Redesigning a nanobody against a Curtobacterium DUF779 protein

The starting design was a nanobody with no well-defined position on its modelled target, a DUF779 domain-containing protein from Curtobacterium. All structures and binding effects here are predictions, and experiments might show something different.

Target: MKSIEALRMPRPGERAIVDALADVAQGESTNALRQQAATMLVAANCGCGCGSFNVSLTEPVPAAAAEEVPTLVSSEPAIEVLPVFSPSGRLASVEVTYFLDEARGVPAPGSLMLGPSG

Starting nanobody: QVQLVESGGGSVQAGGSLRLSCAASGSTSSIYYMGWFRQAPGKEREGVAALRVANGTAYYANSVKGRFTVSLDNAKNTVYLQMNSLKPEDTALYYCAAIVSRYGSSRPYRQWDYWGQGTQVTVSA

Co-folded model of the target and the binder:
């Protein structure tokens, strides 16, 4: 069991997933999330291979609206990538859920398609 | 906290149907996903079906696609698994599971947080 981890630069896969979420975001949230991605550090993951990570934003950046950022999904394996935002519209975590299969880390964006809006 | 109670298991001949239920109680407004898993004797537990509670989007294992349907009754906080065209290889202990929201946690979201005790499904040839 881990306590508080030091902040680190995102791995390429972690950055790519946030960039993919920005690419599918709507309205002002596309540019807001891109600016958030450019400043983000990774605060923690569970170390269990699930791929989910907490985000810390290092600079003032525009807010994103959660309803403007859809999820990314796959059906084989069944995966959902869910962005979670603070009340102030700042990305707080990226949650990767493997519904029916063992977790294999952050999926490649090319394996994902647009999910339903929440 | 969340409690999950399965029901509806039983014995049926191949080709038959059963409907499993999973009633959720407790902090049910925090549930993001509900799902069904199964474990046959001597085998590892495997995922069967899952759905996103907010909108009902469903996911299925390839072995059950077209035969099983997962659905939600929001008013009763109950998820169902309709199992049609049952085969002997569907014989297993079936578990309901839930994933809850962890906004504000210092740790990333873990997969399935809560599990029921299981209900037995037996399909005879």
């Amino acid at each position: 069991m881990k306590s508080i981890e030091a902040l680190r630069m995102p791995r390429p896969g972690e950055r790519a997933i946030v960039d993919a979420l920005a690419d599918v975001a709507q309205g002002e949230s596309t540019n807001a999330l891109r600016q958030q991605a450019a400043t983000m550090l990774v605060a923690a993951n569970c170390g269990c291979g699930c791929g989910s990570f907490n985000v810390s934003l290092t600079e003032p950046v525009p807010a994103a609206a959660a309803e403007e950022v859809p999820t990314l999904v796959s059906s084989e394996p069944a995966i959902e990538v869910l962005p979670v935002f603070s009340p102030s519209g700042r990305l707080a975590s990226v949650e990767v859920t493997y519904f029916l299969d063992e977790a294999r880390g952050v999926p490649a964006p090319g394996s994902l398609m647009l999910g339903p809006s929440g | 906290q969340v409690q999950l109670v399965e029901s509806g298991g039983g014995s049926v001949q191949a080709g038959g149907s059963l409907r499993l239920s999973c009633a959720a109680s407790g902090s049910t407004s925090s549930i993001y996903y509900m799902g069904w898993f199964r474990q046959a004797p001597g085998k590892e537990r495997e995922g069967v079906a899952a759905l996103r509670v907010a909108n009902g989007t469903a996911y299925y294992a390839n072995s059950v696609k077209g035969r099983f349907t997962v659905s939600l009754d929001n008013a009763k906080n109950t998820v169902y698994l309709q199992m049609n065209s049952l085969k002997p290889e569907d014989t297993a202990l079936y578990y309901c599971a839930a994933i809850v929201s962890r906004y504000g946690s210092s740790r990333p979201y873990r997969q399935w947080d809560y599990w029921g005790q299981g209900t037995q499904v037996t399909v005879s040839a």

Residues are numbered sequentially along each chain, not by an antibody scheme. Each step made substitutions in the reference, the best nanobody so far, and was compared with it.

The first step made A54G and T57Y in CDR2, where neither old residue had contacts that could be assigned. The calculation strongly favored the pair, which became the reference. Y57 lay against the target's V73 and P116, while G54 made no lasting contact. An aromatic ring suits such nonpolar partners, though the glycine may also have helped by letting the loop bend.

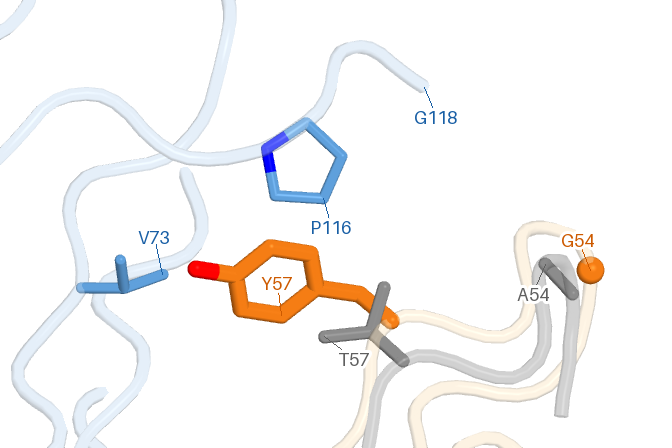
T57Y and A54G near target V73, P116 and G118, with old side chains gray, new ones orange and target residues blue. In every panel, a dashed line is a polar contact in that particular model; some don't hold up in repeat predictions, and the text doesn't count them.

Y57D replaced that ring, while S106D changed a CDR3 serine resting on the target's N45. This variant was heavily disfavored and had no reliable pose. Aspartate is a poor match for valine and proline, but either new charge could have been responsible.

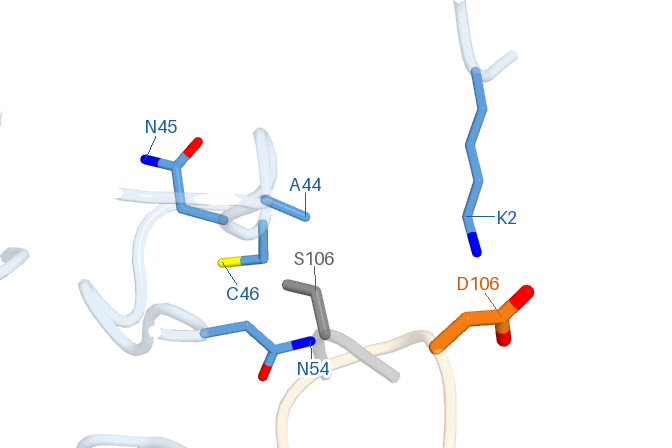
S106D, overlaid on the earlier pose, near target N45, C46 and N54.

Next came Y59D and Y103L. In CDR2, Y59 lay against the target's V73, A78 and F99, while Y103 in CDR3 only grazed target V84, S86, P87 and A92. The calculation disfavored the result by a wide margin and could not place it with confidence. Putting a charge on a hydrophobic patch was the likelier cause.

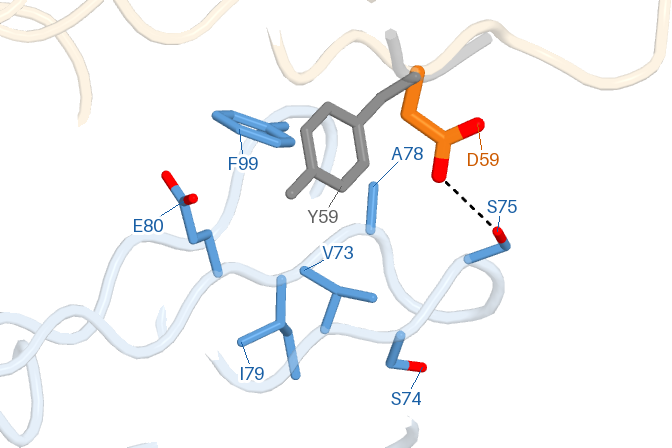
Y59D beside target V73, A78 and F99.

Y57V revisited the tyrosine on target V73 and P116, together with P108L at a CDR3 proline touching target C48. These were strongly disfavored, again leaving no dependable pose. Valine may have been too short, or the loop may have needed proline's stiffness.

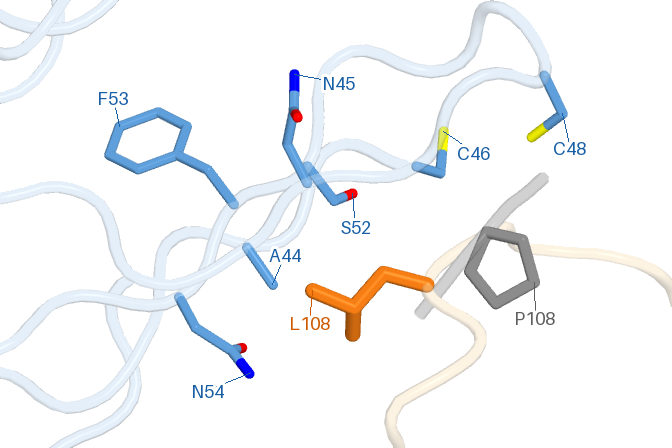
P108L, overlaid on the earlier pose, near target C46, C48 and S52.

The following step combined G104R, S106H and Y109D in CDR3. The backbone of G104 hydrogen-bonded to target N54, S106 rested on target N45, and Y109 lay against target C48 and A103. The calculation favored the trio, and it became the reference. R104 kept the backbone bond, H106 had no regular partner, and D109 just brushed target G47 and C48. Elsewhere, the nanobody's Y103 gained contact with target N54 and S93, and its R107 with target A44. The loop may have settled better as a whole, but no single substitution can be credited.

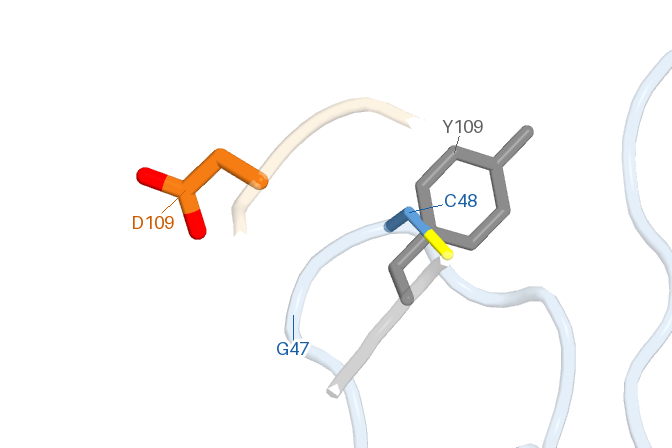
Y109D near target G47 and C48, with the old nanobody overlaid on the new pose.

Y59F and R107W followed. Y59 sat on target A78 and F99, while R107 lay along target A44, N45 and C46, hydrogen-bonded to N54 and formed a salt bridge with E95. The pair was sharply disfavored. F59 kept its partners and added target I79, and W107 spread across the target's surface, still bonded to N54. However, the salt bridge was gone, and the nanobody's Y103 and P108 lost contacts. Broader packing perhaps could not replace the charge pair, although tyrosine's hydroxyl may also have mattered.

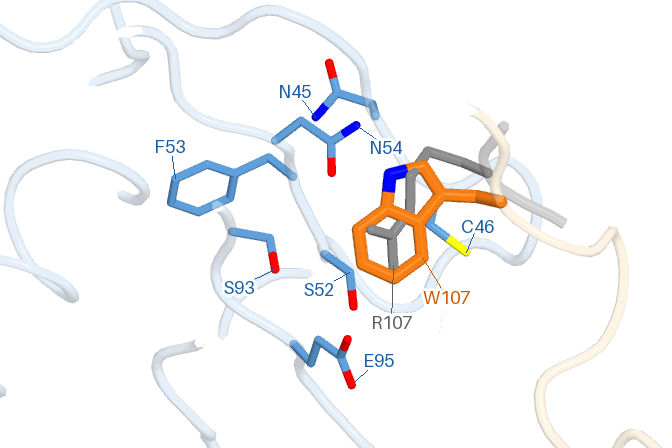
R107W among target N45, C46, F53, N54 and E95.

Y57G and R107S shrank the tyrosine on target P116 and the arginine paired with target E95. The calculation strongly disfavored this combination. G57 scarcely reached P116, and S107 only skimmed target C48. Losing both the ring's packing and the salt bridge was a plausible cause.

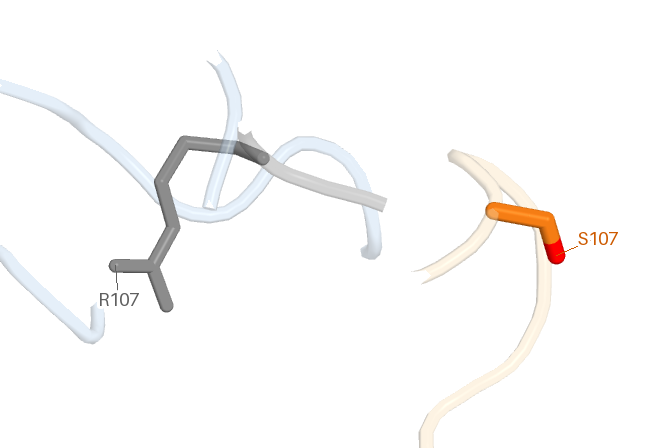
R107S, with the old nanobody overlaid on the new pose and no target residue close enough to draw.

Y33N altered a CDR1 tyrosine that hydrogen-bonded to target E80 and pressed against E80, T97 and F99. With it, D109Y restored the tyrosine at a position brushing target G47 and C48. The variant was heavily disfavored. N33 retained only the F99 contact, and Y109 hardly met C48. Asparagine can form hydrogen bonds, but probably lacked the reach to serve both E80 and F99.

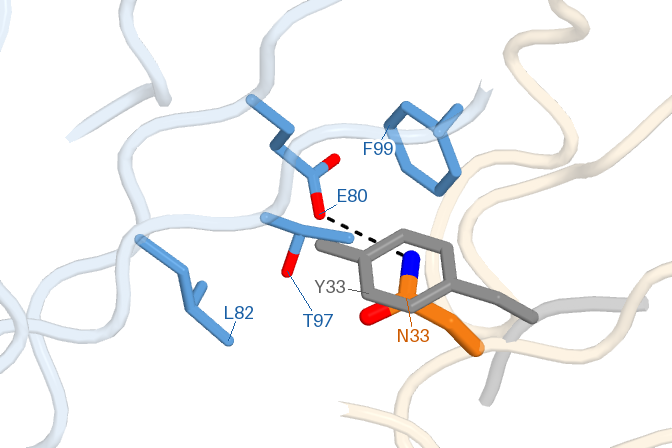
Y33N near target E80, T97 and F99.

Y33D changed the same tyrosine, while Y59M replaced the ring on target A78 and F99. Strongly disfavored by the calculation, this design had no trustworthy pose. Aspartate could have repelled target E80, and flexible methionine may have been a poor stand-in for a flat ring.

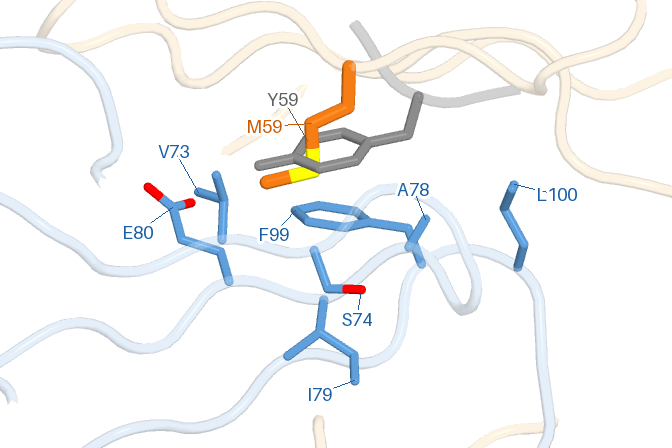
Y59M near target V73, A78 and F99.

Y32I, R52Y and R110Q then touched all three CDRs. Y32 rested on target L82, and R110 grazed target C48. R52 formed a salt bridge with target E80 and hydrogen-bonded to the backbone of G118. The calculation disfavored the set by a large margin. The pose moved, Y52 met target P116, and I32 and Q110 had no stable partners. The nanobody's R102 took over the pairing with E80, but Y33 lost its packing there. The positive charge at position 52 may have been holding the arrangement in place.

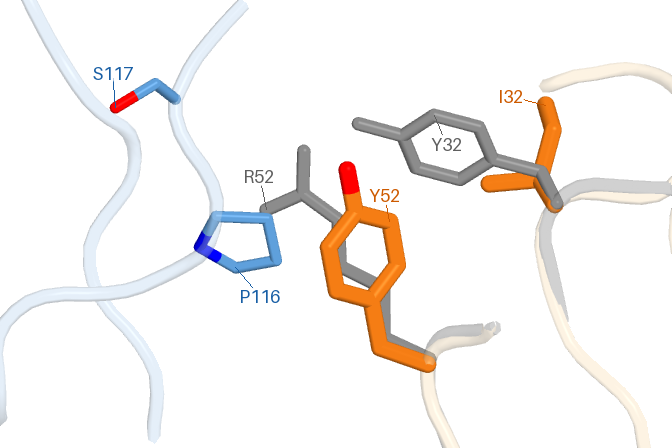
R52Y and Y32I, with target P116 and S117 drawn and the old nanobody overlaid on the new pose.

R52K changed that same arginine, alongside W112Y at a CDR3 tryptophan lying on target F99. This pair was favored and became the reference. K52 kept the salt bridge and packed against E80, without the bond to G118, while Y112 hydrogen-bonded to the backbone of F99. Some packing was lost, including that of the nanobody's Y32 on target L82. Keeping the charge pair while adding a backbone bond may have outweighed this, though the two substitutions were not tested apart.

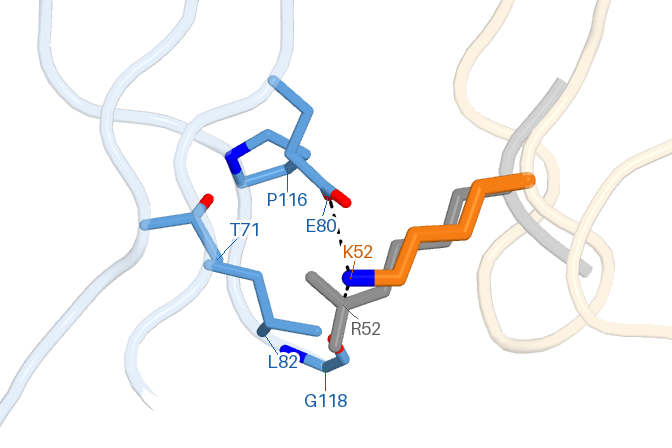
R52K near target E80, P116 and G118.

Y57R replaced the ring on target P116, and I99H changed a CDR3 isoleucine that lightly touched target T97. The calculation strongly disfavored them. R57 still lay on P116 and H99 had no consistent contact, but the pose shifted and the nanobody's Y33 lost its hold on target E80. Either substitution could have disturbed the fit.

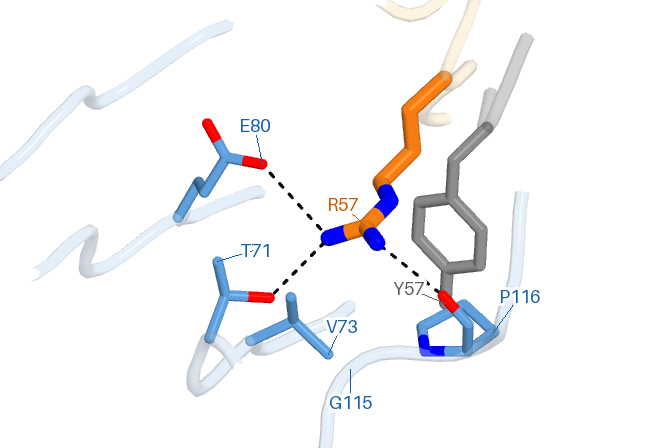
Y57R near target V73, E80 and P116.

A58T in CDR2 and H106Y in CDR3 changed residues with no persistent target contact. The pair was disfavored, though not heavily. Neither new residue found a steady partner, so the contacts offered no explanation.

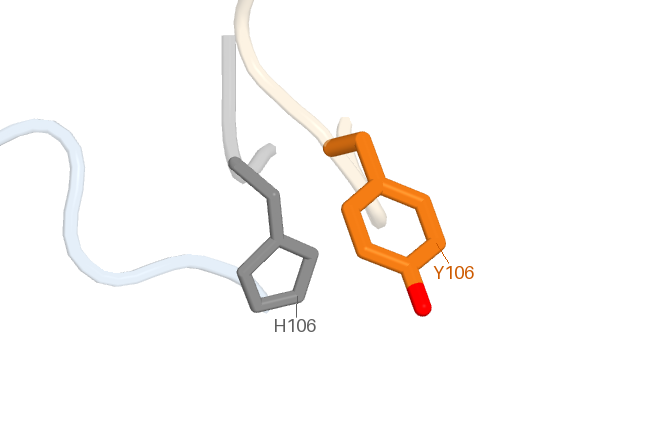
H106Y, with the old nanobody overlaid on the new pose and no target residue within drawing range.

H106Y was also tried with R107D. In this reference, R107, like H106, had no lasting contact. The calculation disfavored this pairing heavily. Y106 grazed target G47, and D107 grazed target C48. The larger setback than in the previous step suggested a cost to reversing the charge near an acidic target surface, though no lost contact accounted for it.

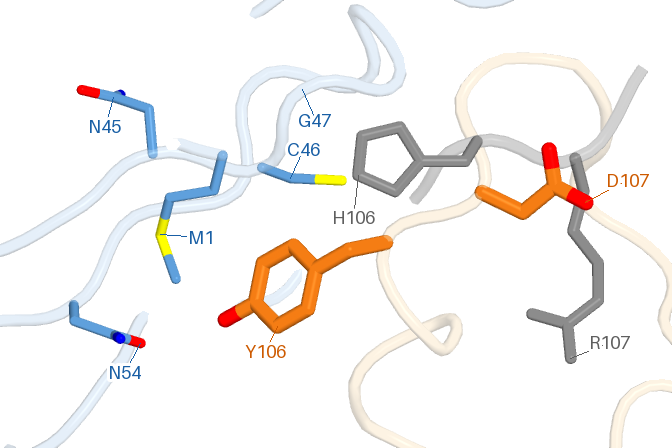
H106Y and R107D near target N45, C46 and G47, with the old nanobody overlaid on the new pose.

R104D and S105P changed neighbors in CDR3. By now R104 hydrogen-bonded to target T97, while S105 brushed target N45, C46 and G47. The result was strongly disfavored. In a shifted pose, D104 only just reached target N54, and the backbone of P105 bonded to that residue. Losing the T97 bond, adding negative charge or stiffening the loop could each have contributed.

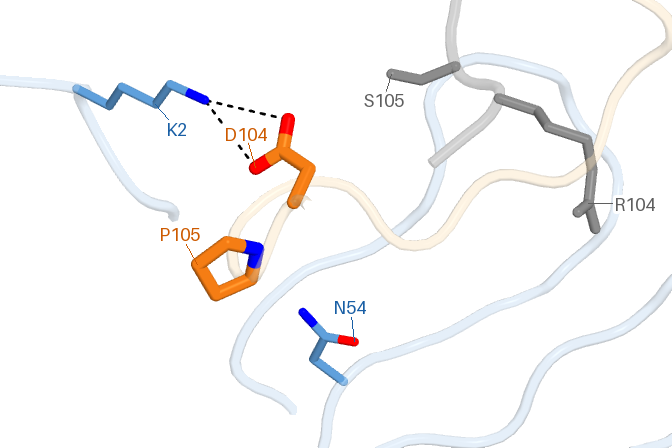
R104D and S105P near target K2 and N54, with the old nanobody overlaid on the new pose.

The best design overall carried R52K, A54G, T57Y, G104R, S106H, Y109D and W112Y. It had a confidently modelled interface, and the calculation favored it far above the start.

Final nanobody: QVQLVESGGGSVQAGGSLRLSCAASGSTSSIYYMGWFRQAPGKEREGVAALKVGNGYAYYANSVKGRFTVSLDNAKNTVYLQMNSLKPEDTALYYCAAIVSRYRSHRPDRQYDYWGQGTQVTVSA

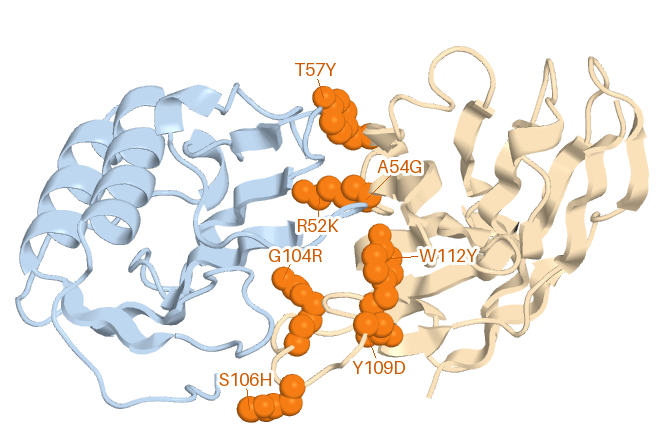
The final complex, with the target pale blue, the nanobody pale orange and side chains that differ from the start as orange spheres.

The predictions favor a binder that covers this target's nonpolar patches with rings and meets its glutamates with positive or hydrogen-bonding side chains. Around target F99, that means the binder's Y33, a small A50, Y59 reaching across to target A78, and Y112 bonding to the backbone. The binder's Y57 covers target P116. Target E80, on a strand, takes a hydrogen bond from Y33 and a salt bridge from K52. In CDR3, R102 lies on target L82 and E95 and R104 bonds to target T97, while framework N62 bonds to target E76.

The predictions argue against replacing the tyrosines at binder positions 33, 57 and 59, or removing the positive charge at 52, 104 or 107. New aspartates appeared only in disfavored designs, except at the peripheral position 109. Because substitutions always came in groups, these preferences remain inferences.